Researcher: The target is a thioredoxin domain-containing protein from Chytriomycetaceae: MKVQRIADPSEFEATLASTLSAAAGRVFVVVFGTEEAATGESWCPDCVTSDPLIRKAVLTVKDSVLVEVPAGDRATYRDPKNFYRNHEQLKVTAVPTLYEFGKDGKVVKKLVESEITSASLAAFVQ

The starting nanobody is: QVQLVESGGALVQPGGSLRLSCAASGFTIDYGYLRWYRQAPGKEREWVAGMRSGSSYTSYEDSVKGRFTISRDDARNTVYLQMNSLKPEDTAVYYCNVYTEGDYWGQGTQVTVSS

Predicted structure:
């Protein structure tokens, strides 16, 4: 598993396109609440608990890429103008959200927040 | 038996360097949160540094940024904290923490920075 981080929304499209072009295997994207400076953890408790499960599952996929997408601090994420909430493919409604992207730059499938479980992740990476 | 064991704590002079090690047994550090905390006498435990497994983002508390580096060695199942330019205020017990399918803590290693 290779890990790519896209911290700046303005770089999302170009970086995702480059990642899809270069990837030898499947590409996964996780959108989550940004880590807080005081704790090093996402402000989103579900993001913290789901993160190890997501990485464990994606690690089983040969030549996988996991793209980390911090969606912003709590205020930035809750703003209805948030880039990821308004993004045509992502249309984020909750965090964490796990996507798989196809080579054509389109979402193949996703798991939203409470849908993310060890069982759903095992099916997701098949 | 799941265990984390810290080592490498010592007495050093201001400006000195130390490398702390945290060896995990009974589980893998290939995924999850890998973290260092510290607790000075009479104070609450505070987060120092963290990384997620898979060669991803590293993060640091502001007072240690640029001086401390968290890293890992998956083959040795070990987390490291490289501490440079040590100051007296870095004096604390340093704890390794690994959050995977459980929340695991070491017993701590003492770092003392004094002239």

Modeller: All structures and binding effects here are computed, and would need confirming by experiment.

Researcher: Numbering each chain sequentially, what comes of changing the binder's Y to Q at position 31 and R to H at position 52?

Modeller: Predicted binding is much weaker. Originally, binder Y31 lies against target P52, R55, K56 and L59, while binder R52 forms salt bridges with target E35 and D51. The candidate cannot be placed reliably, so its contacts and each mutation's share are unknown.

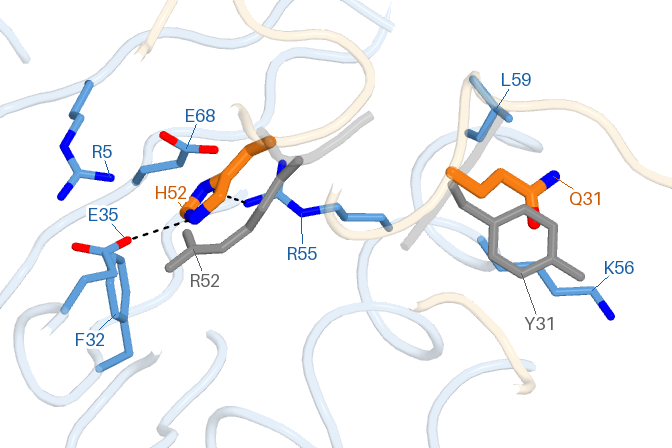
Y to Q at position 31 and R to H at position 52, old side chains gray and new orange, with target residues including E35 and R55 blue. In every panel, a dashed line is a polar contact in that particular model; the text goes by what most predictions agree on, which may be fewer bonds.

Researcher: From the start again, what about Y to L at position 31 and R to S at position 35?

Modeller: This is predicted to be very damaging. It removes the aromatic ring at 31 and binder R35's salt bridge to target E41. Either loss could matter, but the new binding geometry is too uncertain to interpret.

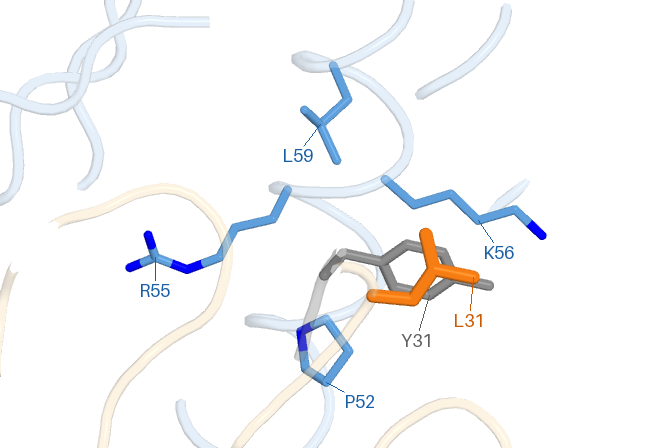
Y to L at position 31, overlaid on the earlier pose beside target P52, R55, K56 and L59.

Researcher: And D to E at position 30, Y to R at position 33 and G to L at position 54?

Modeller: Predicted binding is improved, making this the best design so far. Where Y33 rested on target V48, D51 and P52, R33 forms salt bridges with target E41 and D51. The longer E30 reaches target L59 more fully, and L54 meets target M1. Charge pairing and added packing may both help.

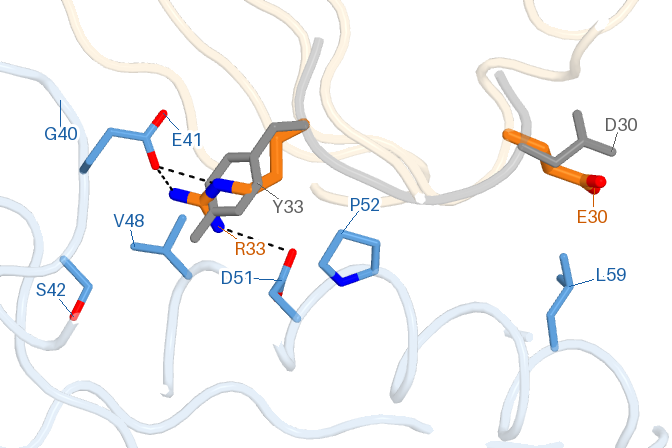
Y to R at position 33 and D to E at position 30, with target E41, D51 and L59.

Researcher: Building on that, L to F at position 54 and Y to R at position 57?

Modeller: Predicted binding is sharply reduced. F54 touches target L59 as well as M1, but R57 loses tyrosine's contact with target E35 and puts positive charge beside target R5, a plausible source of repulsion. Binder S55 also loses its hydrogen bond to target E68.

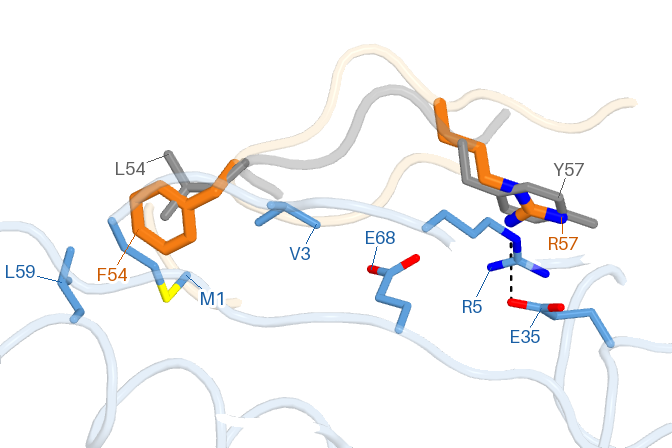
L to F at position 54 and Y to R at position 57, with target M1, R5, E35 and L59.

Researcher: How about R to K at position 33 and Y to F at position 57?

Modeller: The candidate has weaker predicted binding. K33 keeps the salt bridge to target E41 and hydrogen-bonds to target V48's backbone, but no longer bridges to target D51. Arginine's broader charged group may span these acids better. F57 preserves tyrosine's packing, though its missing hydroxyl could also matter.

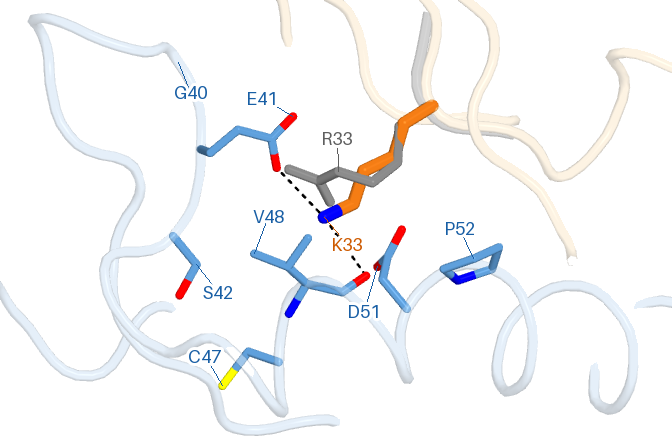
R to K at position 33, with target E41, V48 and D51.

Researcher: R to G at position 33, with Y to K at position 57?

Modeller: Predicted binding is far weaker. Glycine has no side chain to reach target E41 and D51, and K57 gives up target E35 while bringing like charge near target R5. Both probably hurt.

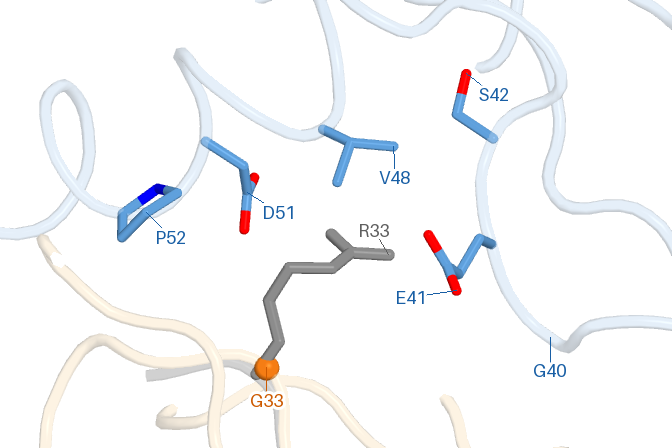
R to G at position 33, with target E41 and D51.

Researcher: What if R to K at position 33 comes with Y to Q at position 57?

Modeller: That pair is predicted to be highly damaging. K33 again lacks the salt bridge to target D51. Q57 hydrogen-bonds to target R5 but leaves target E35. Alongside K33, glutamine fares worse than phenylalanine, suggesting that a ring at 57 is useful.

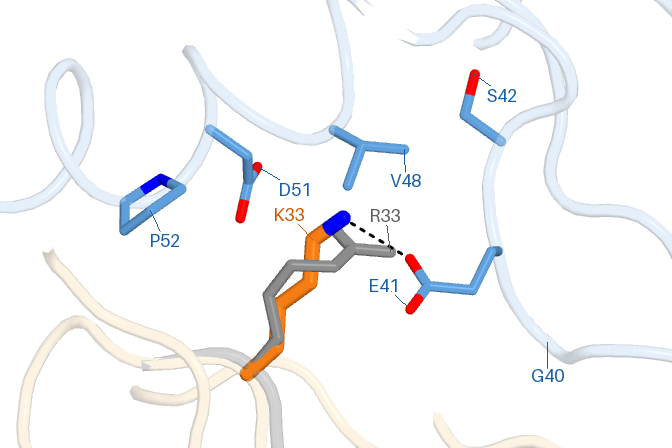
R to K at position 33, with target E41, D51 and P52.

Researcher: What do E to W at position 30 and S to R at position 55 do?

Modeller: They greatly reduce predicted binding. W30 touches target L59 as glutamate did, finding no new partner for its bulk. At binder position 55, serine's hydrogen bond to target E68 disappears and arginine makes no lasting contact, perhaps because it is too long.

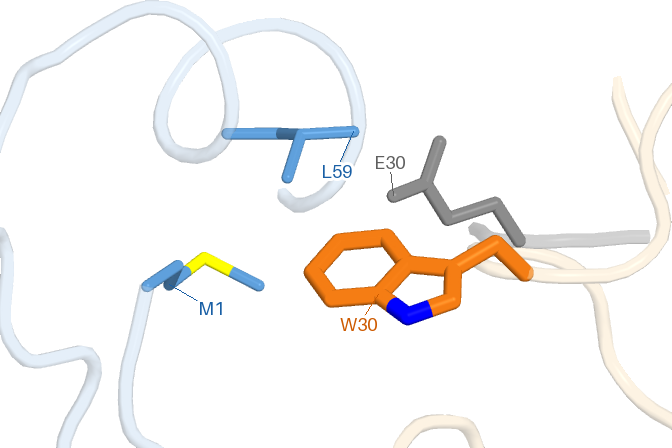
E to W at position 30, with target M1 and L59.

Researcher: And Y to Q at position 57 with Y to L at position 99?

Modeller: Predicted binding is essentially unchanged, and neither mutation is kept. Q57 retains target R5 but not E35, and L99 retains target V48 but not T49 or P52. Binder E101 gains target L53, while polar links to target D51 and E68 are lost. These contacts don't explain the even result, though one mutation might offset the other.

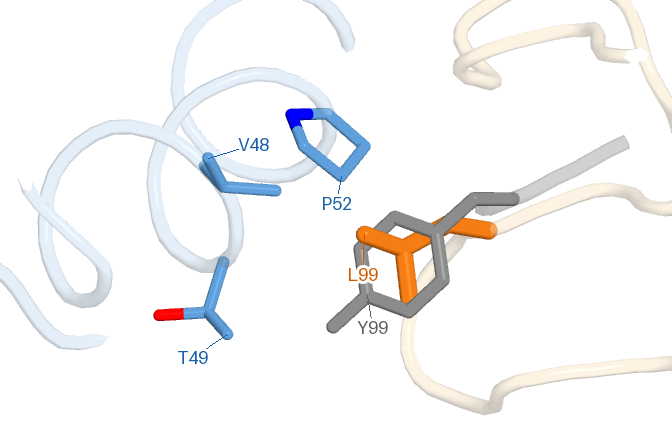
Y to L at position 99, with target V48, T49 and P52.

Researcher: What about S to G at position 53 and S to D at position 56?

Modeller: The pair is predicted to be advantageous and is carried forward. S53 only grazed target R55, whereas G53 hydrogen-bonds to it through the backbone, possibly helped by glycine's flexibility. D56, like the serine before it, has no stable target contact, but an indirect contribution remains possible.

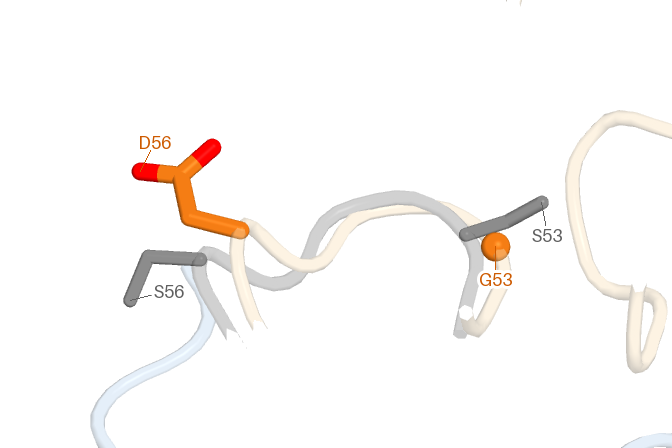
S to G at position 53 and S to D at position 56, with no target residue near enough to draw.

Researcher: From there, R to F at position 52 and L to T at position 54?

Modeller: Predicted binding becomes much weaker. F52 still lies against the target but cannot replace arginine's salt bridges to target E35 and E68. T54 trades contact with target L59 for a hydrogen bond to target R55, which loses its bond to binder G53. Arginine's acidic partners may outweigh its closeness to target R5 and R55.

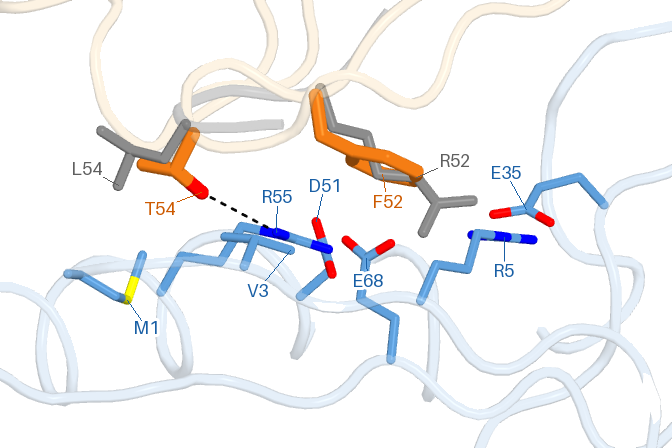
R to F at position 52 and L to T at position 54, with target M1, E35, R55 and E68.

Researcher: Y to W at position 31, with L to K at position 54?

Modeller: Predicted binding is reduced. Both positions keep their partners: target P52, R55 and K56 for W31, and target M1 and L59 for K54. Lysine's charge may suit that hydrophobic patch poorly. Salt bridges also disappear from binder R33 to target D51 and from binder R52 to target E68.

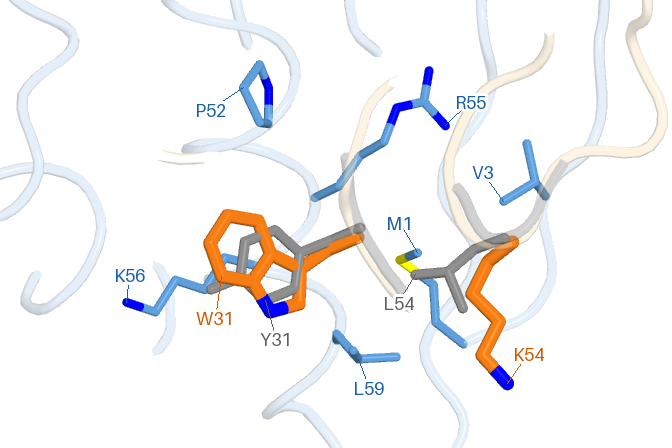
Y to W at position 31 and L to K at position 54, with target M1, P52, K56 and L59.

Researcher: How do Y to F at position 31 and R to Y at position 33 fare?

Modeller: They are predicted to be very damaging. F31 keeps tyrosine's contacts, but Y33 merely rests against target V48 and D51, without the salt bridges to target E41 and D51. The missing charge is the likelier cause, although it isn't isolated.

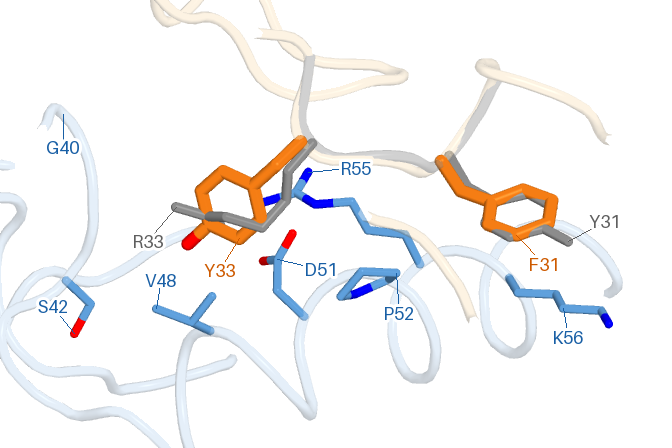
R to Y at position 33 and Y to F at position 31, with target V48, D51, P52 and K56.

Researcher: And E to L at position 30 with Y to L at position 99?

Modeller: Predicted binding is stronger, so this becomes the best design so far. L30 replaces a charged side chain against target L59, plausibly a better hydrophobic match. Y99 touched target T49 and P52, whereas L99 sits on the nonpolar target V48 and P52. Either mutation could supply the gain.

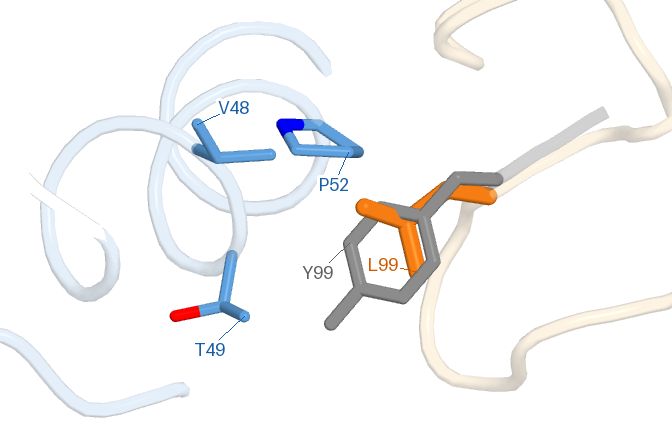
Y to L at position 99, with target V48, T49 and P52.

Researcher: On that design, G to S at position 53, L to T at position 54 and L to Y at position 99?

Modeller: Together they weaken predicted binding. S53 loses the backbone hydrogen bond to target R55, although T54 bonds to that residue and Y99 adds target T49. Binder R33 also stops touching target V48 and P52. The new contacts apparently fail to repay the losses.

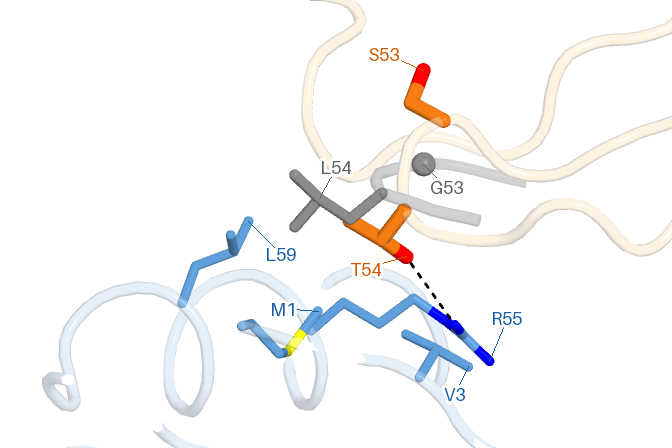
L to T at position 54 and G to S at position 53, with target M1, R55 and L59.

Researcher: What about Y to N at position 57 and T to F at position 100?

Modeller: Predicted binding is greatly reduced. F100 settles against target P52 and K56, where threonine only brushed P52. But N57 scarcely reaches target R5 and loses target E35, and binder L30 leaves target L59. Lost packing at 57 or displacement by the larger F100 could be responsible.

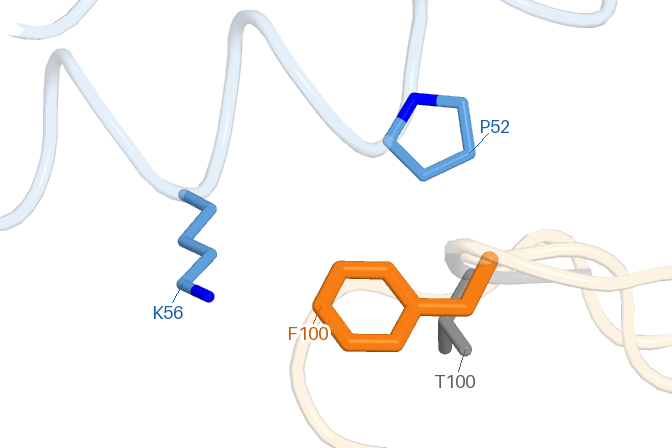
T to F at position 100, with target P52 and K56.

Researcher: Which design is best overall?

Modeller: The one carrying L30, R33, G53, L54, D56 and L99. Its predicted binding is much stronger than the starting design's, and its interface is modelled with confidence.

Its sequence is: QVQLVESGGALVQPGGSLRLSCAASGFTILYGRLRWYRQAPGKEREWVAGMRGLSDYTSYEDSVKGRFTISRDDARNTVYLQMNSLKPEDTAVYYCNVLTEGDYWGQGTQVTVSS

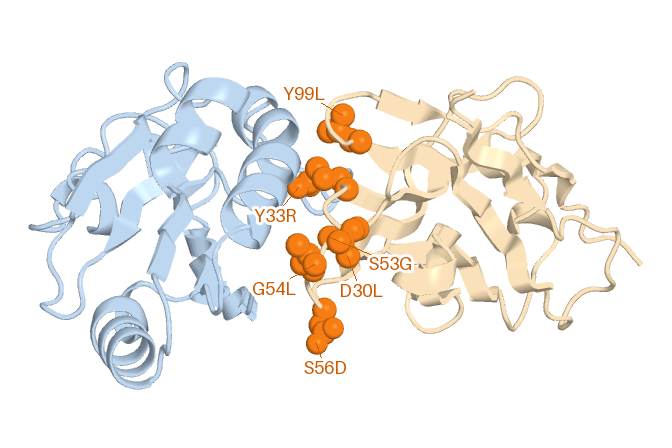
The final complex, target pale blue and binder pale orange, with side chains that differ from the start as orange spheres.

Researcher: So what does this target want from a binder?

Modeller: The predictions favor arginines facing its acids: binder R33 at target E41 and D51, binder R35 at target E41, and binder R52 at target E35 and E68. They favor leucines on its nonpolar patches, with binder 30 and 54 around target L59 and M1, and binder 99 on target V48 and P52. Glycine at binder 53 appears to permit a backbone bond to target R55.

The favored design also keeps binder Y31 against the target's P52, R55 and K56, and binder Y57 against its R5 and E35, although glutamine at 57 is tolerated alongside L99. Binder W47 on the target's A38 to G40 loop and binder E101 paired with target K56 remain untested.

The predictions argue against replacing those arginines, putting positive charge near target R5, making binder 54 polar or charged, and combining bulky residues at binder 30 and 55. Because the mutations come in groups, each single-position preference is an inference.